Mutations of a nanobody against a Synergistes jonesii toxin

The target was the RelE/StbE family addiction module toxin of Synergistes jonesii.

Target sequence: MGKYSVRLKKSEEKALASFDASTQRAIAAKLLSLAKDPYPQGCKKIHGLKNTWRIRSGNFRIVYAVHEDILLILVIRIGDRKDVYKGM

Starting nanobody, numbered sequentially along the chain: EVQLLESGGGLVQPGGSLRLSCAASGRLFFLYDMGWFRQAPGKGREFVATIIARDGSTYYGDSVKGRFTISRDNSKNTAYLQMNSLRAEDTAVYYCAAILAIGGGSVYPEAYDYWGQGTQVTVSS

A model of the two together, with the target as the first chain:
Amino acid sequence: MGKYSVRLKKSEEKALASFDASTQRAIAAKLLSLAKDPYPQGCKKIHGLKNTWRIRSGNFRIVYAVHEDILLILVIRIGDRKDVYKGM
Amino acid sequence: EVQLLESGGGLVQPGGSLRLSCAASGRLFFLYDMGWFRQAPGKGREFVATIIARDGSTYYGDSVKGRFTISRDNSKNTAYLQMNSLRAEDTAVYYCAAILAIGGGSVYPEAYDYWGQGTQVTVSS
């Protein structure tokens, strides 16, 4: 039940396409799991942003906003933990 | 970002069959919902079929149910539209479309971010 649509910003779609194959698979698996459960164990809320959360995949972080009213998860940033917050 | 290329269009007799292919670029094909749309001259794009990346669910427009089958082969980065029992009214340019929308799928052309150039299907009586 509770099935969300997951969309990526175009910039993050490009970023995901640039990662190596093993990283792509790991991140893709996390994104698929978010469609079923937007608040998995280990997610952390990012204060100061509306219903925006972070999960990990190895050294990478996935920052996403949850729009519960329309069952949408918008992936805002995917990046190495050193770099994911640059320019934010 | 994905680039899409349709193939397999052509001239076919009524009652015949045709298989369209949509080759996609990149390693992320398995995350894209895929759709087929068609457009006859002077008409808007009509929804034909969609296949959902998440679970492989398929949906069809009423005019093609039972005759057309959408499928995908993630190992070949390709979506397919098998068209059987073709009729003159199936004549159109067929477009492949894609969106990175895990869990979505849509009958609306406005939902899709990426489009192929189209392939002509002509059913001549």

None of these binders was made or tested, and all structures and binding effects are computed predictions.

Design 1. Leu100Met changed a CDR3 residue that packed against target Leu8 and Glu13. From what the model said, the mutation likely enhanced binding over the starting nanobody, and it was kept. Met100 touched the same two residues. Its flexible, nonpolar chain may have fitted them more comfortably, but the contacts did not explain the gain.

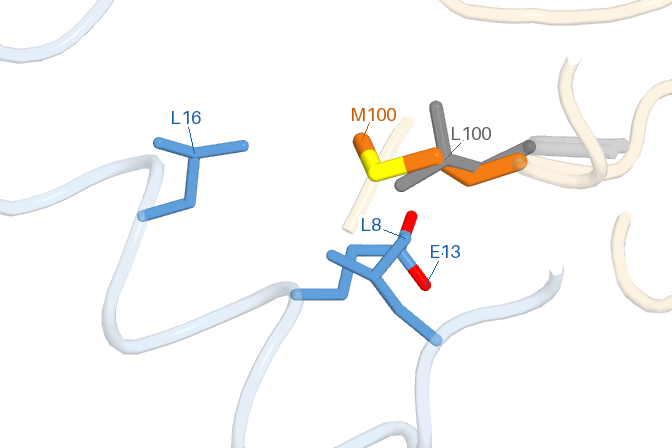
Leu100Met with target Leu8, Glu13 and Leu16 (old side chain gray, new side chain orange, target residues blue). These views use one predicted model apiece and draw its polar contacts as dashes; the description keeps to bonds found in a majority of the models.

Design 2. Phe30Trp enlarged a CDR1 ring that rested on target Ala28. The edited binder was predicted to bind less strongly than the best design so far and was dropped. The model could not place it reliably, so the cause remained unclear.

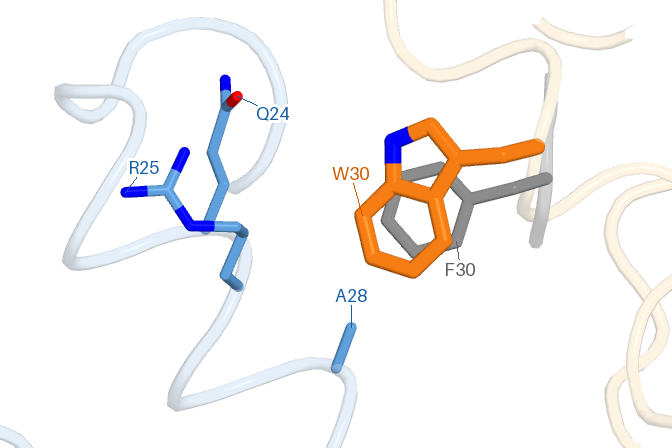
Phe30Trp with target Gln24, Arg25 and Ala28.

Design 3. Leu28Val, Tyr32Phe and Gly104Glu were combined. In CDR1, Leu28 had packed against target Leu16, Ala17 and Gln24, and Tyr32 had hydrogen-bonded to target Glu13; Gly104 in CDR3 only grazed target Ser5. It seemed that the set left predicted affinity much lower, and it was discarded. No dependable binding geometry emerged. Valine has less reach than leucine and phenylalanine lacks the hydroxyl of tyrosine, so either could have cost a contact, although no mutation was isolated.

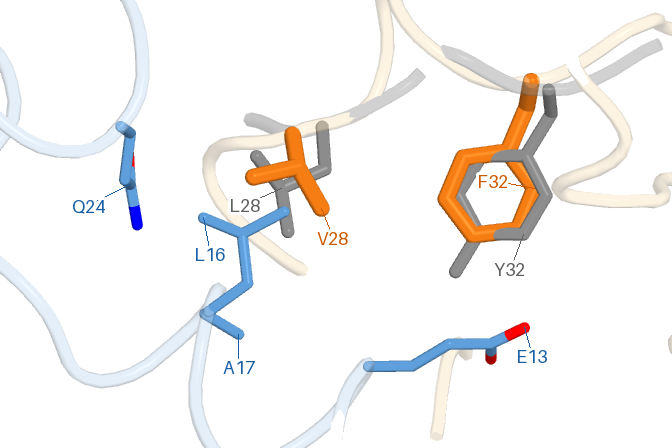
Leu28Val and Tyr32Phe with target Glu13, Leu16, Ala17 and Gln24.

Design 4. Ile102Asp altered a CDR3 residue whose backbone hydrogen-bonded to that of target Val6 and whose side chain packed against target Leu31 and Leu32. If this mutation were made, modelled binding would probably be severely compromised, so Ile102 stayed. The complex could not be modelled with confidence. A carboxylate is costly to bury against leucines, which suggested that this site needed a nonpolar side chain as well as the backbone bond.

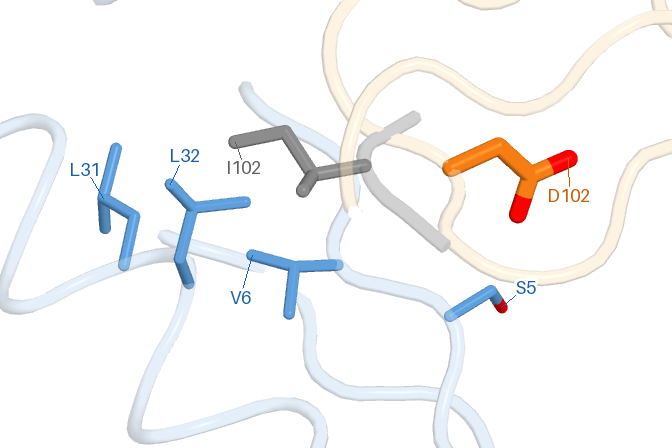
Ile102Asp, overlaid on the earlier design's pose, with target Ser5, Val6, Leu31 and Leu32.

Design 5. Arg27Lys, Ile102Asn and Tyr114Leu came together. Arg27 in CDR1 had hydrogen-bonded to target Gln24 and the backbone of target Phe19, Ile102 held the contacts just described, and Tyr114 in CDR3 packed against and hydrogen-bonded to target Glu13. According to the model, the combination likely diminished binding greatly, and it was rejected. Its placement was uncertain. A polar residue at 102 plausibly hurt again, but lysine's more limited hydrogen bonding and the missing tyrosine hydroxyl could also have contributed.

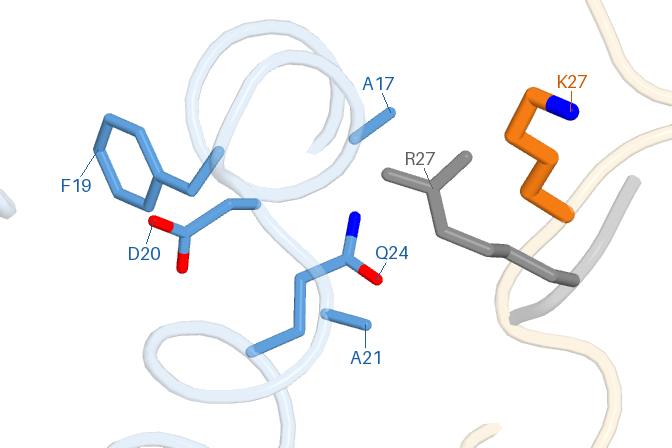
Arg27Lys, overlaid on the earlier design's pose, with target Ala17, Phe19, Asp20, Ala21 and Gln24.

Design 6. The mutations were Leu31Tyr in CDR1 and Ala101Gln and Asp113Tyr in CDR3. Binder Leu31 had touched target Ala28, and Ala101 had touched target Arg7. Asp113 formed a salt bridge with Arg7 and lay against target Lys10, close to the like-charged target Glu13. So edited, the binder was expected to bind less strongly, and it was not retained. No trustworthy pose was obtained. Removing an acid from between two basic target residues was one possible cause.

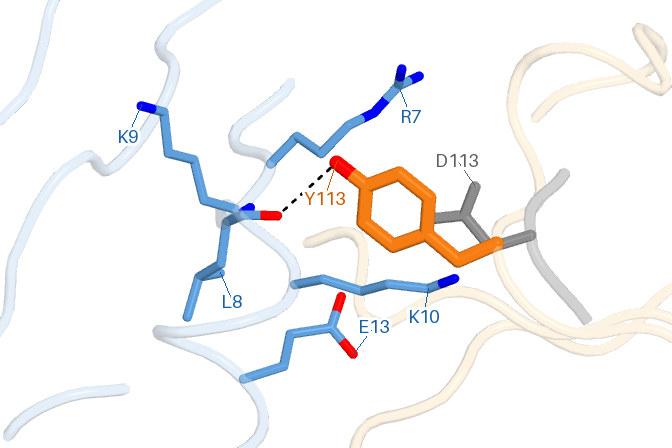
Asp113Tyr with target Arg7, Leu8, Lys9, Lys10 and Glu13.

Design 7. Ile52Thr, Ala101Gln and Gly104Arg were introduced. Ile52 in CDR2 had no lasting target contact, Ala101 rested on target Arg7, and Gly104 brushed target Ser5. The three appeared to leave predicted affinity higher, and all were carried forward. Thr52 made no lasting contact either, Gln101 lightly touched target Val6 and Arg7, and Arg104 hydrogen-bonded to Ser5. That added bond to the target's strand may have helped, though the credit could not be divided. Gln101 alone was now an unlikely explanation for the loss in design 6.

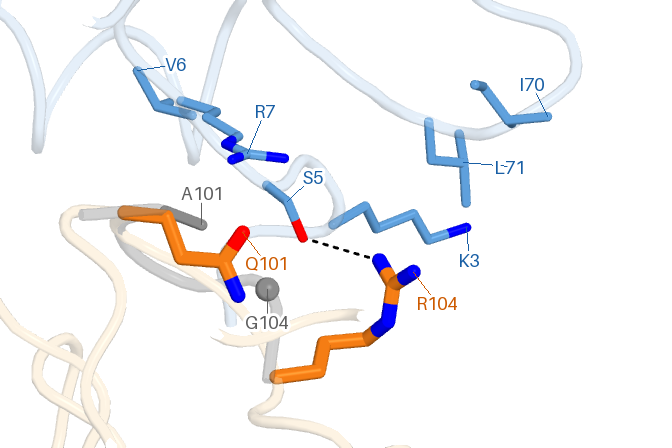
Ala101Gln and Gly104Arg with target Lys3, Ser5, Val6, Arg7, Ile70 and Leu71.

Design 8. Met100Leu restored the original residue where methionine packed against target Leu8 and Glu13. If this reversal were made, predicted binding would probably be about the same, and the best design so far kept Met100. Leucine made the same contacts, suggesting that either nonpolar side chain served in this background.

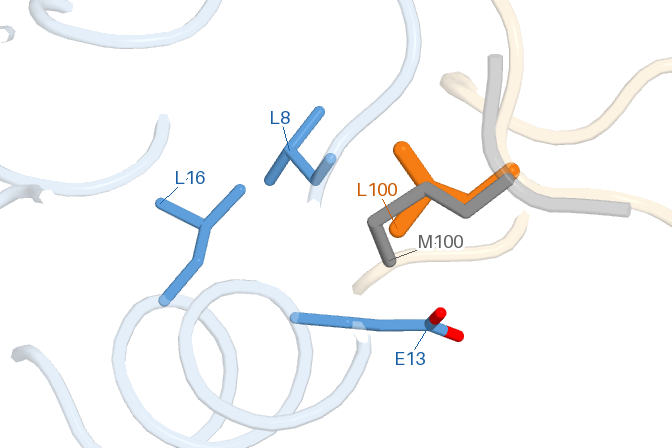
Met100Leu with target Leu8, Glu13 and Leu16.

Design 9. Phe30Asn, Tyr32Asp and Arg54Glu were combined. Phe30 had rested on target Ala28, Tyr32 had hydrogen-bonded to target Glu13, and Arg54 in CDR2 had bonded to the backbone of target Gly2 and Tyr4. The model indicated that the set likely weakened binding sharply, and it was set aside. Asn30 only skimmed target Arg25, Asp32 held no stable contact, and Glu54 touched target Met1 and Leu32 while bonding to the Gly2 backbone. Binder Arg27 lost both its hydrogen bonds, and neighboring contacts shifted. Reduced nonpolar cover of the helix and an acid replacing the partner of Glu13 may both have mattered.

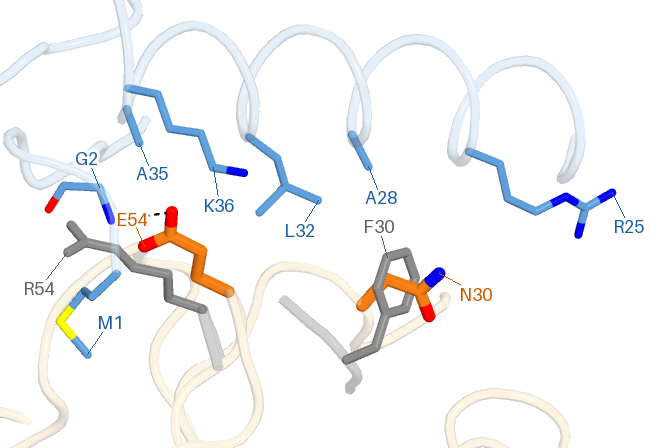
Arg54Glu and Phe30Asn with target Met1, Gly2, Arg25, Ala28, Leu32, Ala35 and Lys36.

Design 10. Arg27Ser, Leu28Glu and Tyr32Arg all fell in CDR1. The old residues had supplied, respectively, hydrogen bonds to target Phe19 and Gln24, packing against target Leu16, Ala17 and Gln24, and the bond to target Glu13. With these mutations the binder was predicted to bind far less strongly, and none was kept. The model settled on no reliable arrangement. Serine probably lacked arginine's reach and glutamate probably suited the nonpolar patch poorly; any attraction between Arg32 and Glu13 did not rescue the design.

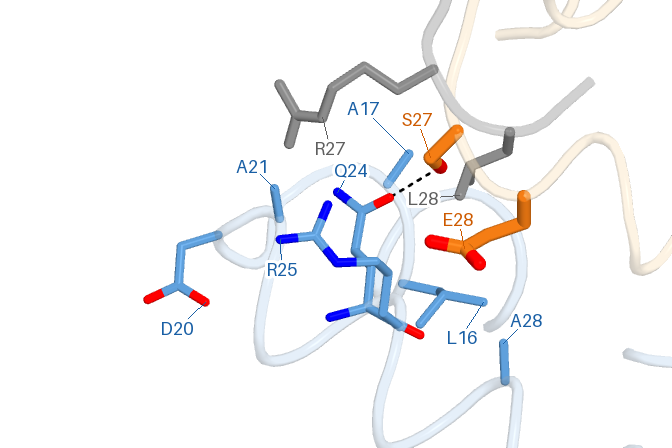
Arg27Ser and Leu28Glu with target Leu16, Ala17, Asp20, Ala21, Gln24, Arg25 and Ala28.

Design 11. Leu31Lys, Tyr32Ala and Met100Arg replaced residues that contacted target Ala28, target Glu13, and target Leu8 and Glu13, respectively. It seemed that they left computed affinity much lower, and they were abandoned. The bound position was unresolved. Two charges entered largely nonpolar contacts while a hydrogen-bonding ring was removed, and any of these changes could have been responsible.

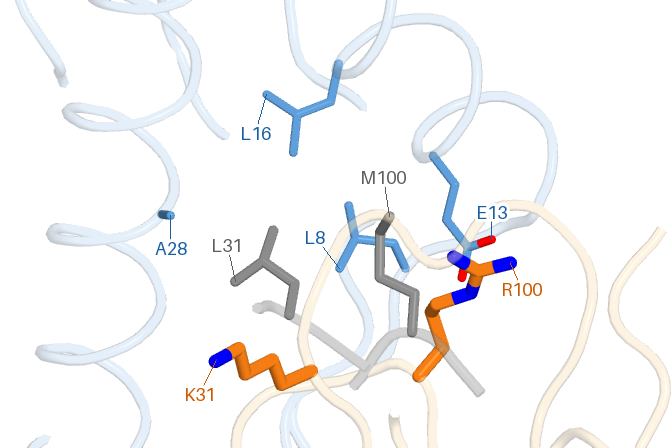
Met100Arg and Leu31Lys with target Leu8, Glu13, Leu16 and Ala28.

Design 12. Phe30Ile exchanged the ring on target Ala28 for a branched aliphatic chain. If this mutation were made, modelled binding would probably be greatly improved, and it became part of the best design so far. Ile30 packed against both Ala28 and target Leu32, and binder Leu31 gained contacts with target Leu31 and Leu32. Closer nonpolar packing along this helix apparently outweighed the loss of two hydrogen bonds, from binder Arg27 to target Phe19 and from binder Tyr32 to target Glu13.

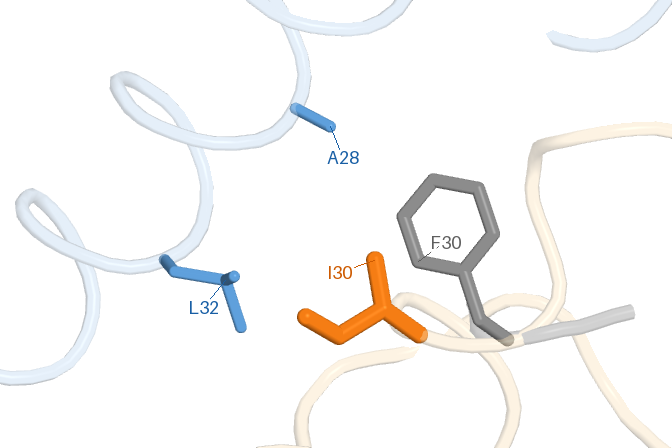
Phe30Ile with target Ala28 and Leu32.

Design 13. Val107Thr changed a CDR3 residue with no persistent target contact. From what the model said, it likely had no appreciable effect on binding, and Val107 stayed. Thr107 also made no persistent contact, which probably explained the tolerance. A salt bridge appeared between binder Asp55 and target Lys3 without evident benefit.

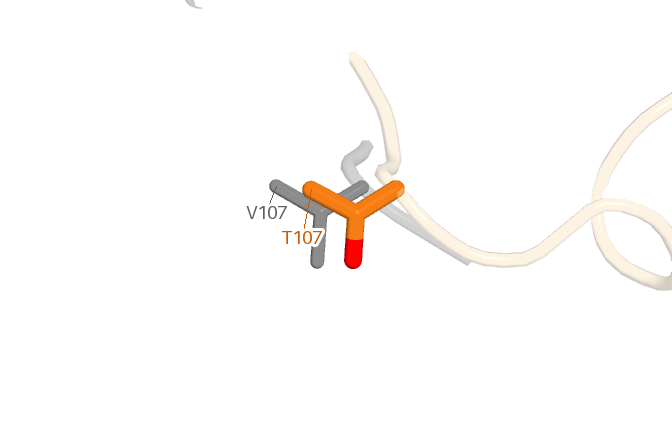
Val107Thr, with no target residue near enough to be drawn.

Design 14. Gly105Val added a side chain at another CDR3 position lacking a stable target contact. The edited binder was expected to bind less strongly and was not adopted. Val105 gained no such contact, and neighboring Arg104 lost its hydrogen bond to target Ser5. Valine restricts the backbone more than glycine does and may have shifted the loop unfavorably in this background.

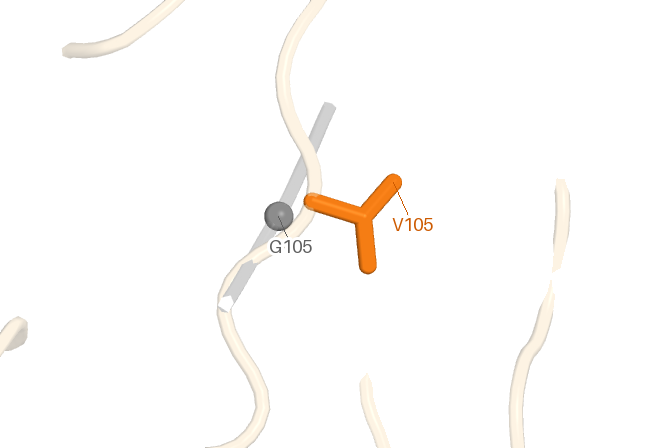
Gly105Val, with no target residue near enough to be drawn.

Design 15. Leu28Asp, Leu31Ile and Arg54Lys were made together. Leu28 had packed against target Leu16, Ala17 and Gln24, binder Leu31 against target Ala28, Leu31 and Leu32, and Arg54 against target Gly2 and Ala35. The set appeared to leave predicted affinity far lower and was rejected. No convincing complex was obtained. As in design 10, an acid at 28 was a plausible cause, although the two conservative mutations could not be cleared.

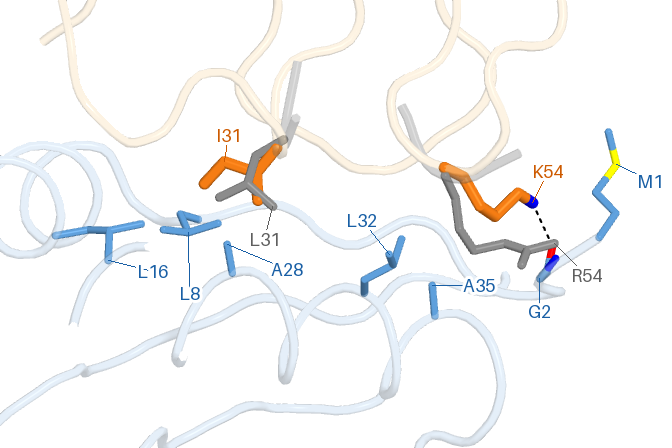
Arg54Lys and Leu31Ile with target Met1, Gly2, Leu8, Leu16, Ala28, Leu32 and Ala35.

Design 16. Ile30Trp, Met100Leu and Gly105Val were combined. Ile30 had touched target Ala28 and Leu32, Met100 had touched target Leu8 and Glu13, and Gly105 had no regular partner. If these mutations were made, computed binding would probably be improved, and all three were carried forward. Trp30 lay across target Gln24, Arg25 and Ala28, Leu100 kept the packing and added a backbone hydrogen bond with target Arg7, and Val105 still lacked a partner. Binder Arg27 bonded to the backbone of target Ala17 and Phe19, and binder Tyr32 regained Glu13, while a few packing contacts were lost. None of these residues had helped when introduced singly in designs 2, 8 and 14, so their value seemed to depend on the surrounding sequence.

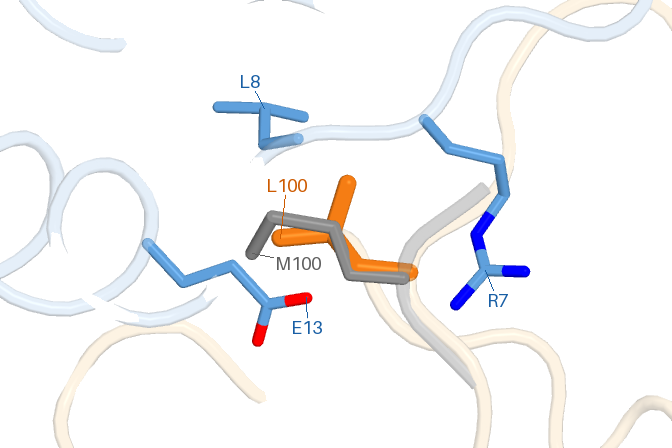
Met100Leu with target Arg7, Leu8 and Glu13.

Design 17. Leu31Phe enlarged a binder residue resting on target Ala28. According to the model, this likely diminished binding, and leucine was retained. Phe31 reached target Leu16, Gln24 and Ala28, but binder Trp30 lost Ala28 and binder Arg27 lost its bond to target Phe19. The ring may have gained its contacts by displacing its neighbors.

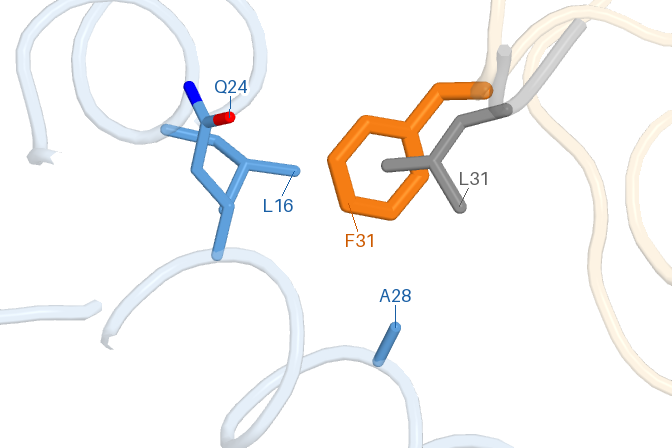
Leu31Phe with target Leu16, Gln24 and Ala28.

Design 18. The mutations were Leu28Phe, Leu100Ile and Asp113Glu. Leu28 had packed against target Leu16 and Ala17, Leu100 had contacted target Arg7, Leu8 and Glu13, and Asp113 had formed salt bridges with target Arg7 and Lys10. With these changes the binder was predicted to bind much less strongly, and they were dropped. The pose was unreliable. Each mutation preserved charge or nonpolar character, suggesting that shape mattered at one or more of these sites.

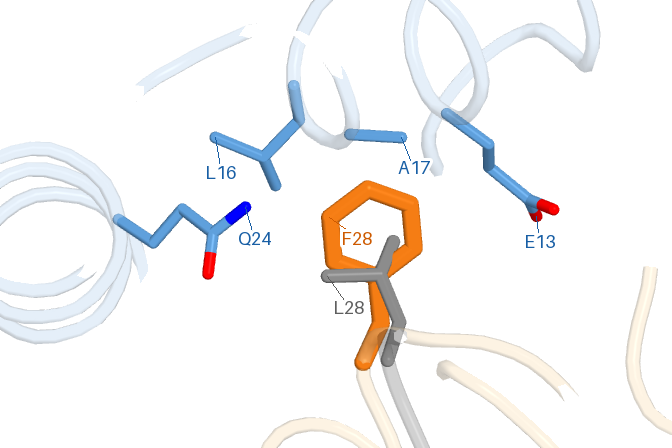
Leu28Phe with target Glu13, Leu16, Ala17 and Gln24.

The best design overall was design 16, which carried Phe30Trp, Ile52Thr, Ala101Gln, Gly104Arg and Gly105Val relative to the start. It was predicted to bind far better than the starting nanobody, through a confidently modelled interface.

Final sequence: EVQLLESGGGLVQPGGSLRLSCAASGRLFWLYDMGWFRQAPGKGREFVATITARDGSTYYGDSVKGRFTISRDNSKNTAYLQMNSLRAEDTAVYYCAAILQIGRVSVYPEAYDYWGQGTQVTVSS

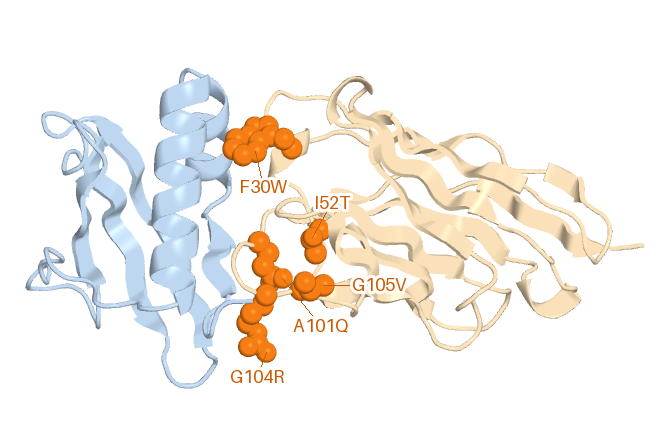
The final complex, with the target pale blue, the binder pale orange and side chains differing from the start as orange spheres.

The predictions favored a CDR3 running along the target's N-terminal strand, with backbone hydrogen bonds from binder Leu100, Ile102 and Gly103 to target Arg7, Val6 and Gly2, and with Gln101 and Arg104 beside target Ser5. They favored nonpolar residues against the helices: leucine at binder positions 28 and 31, leucine or methionine at 100, isoleucine at 102, and isoleucine or, depending on context, tryptophan at 30. The preferred polar partners were binder Arg27 for the backbone of target Ala17 and Phe19, Tyr32 and Tyr114 for target Glu13, and Asp113 for target Arg7 and Lys10. The predictions disfavored charged or small polar residues at the nonpolar sites, aromatic rings at binder position 31, and replacement of the polar partners, although only Ile102Asp and Leu31Phe among these were examined alone.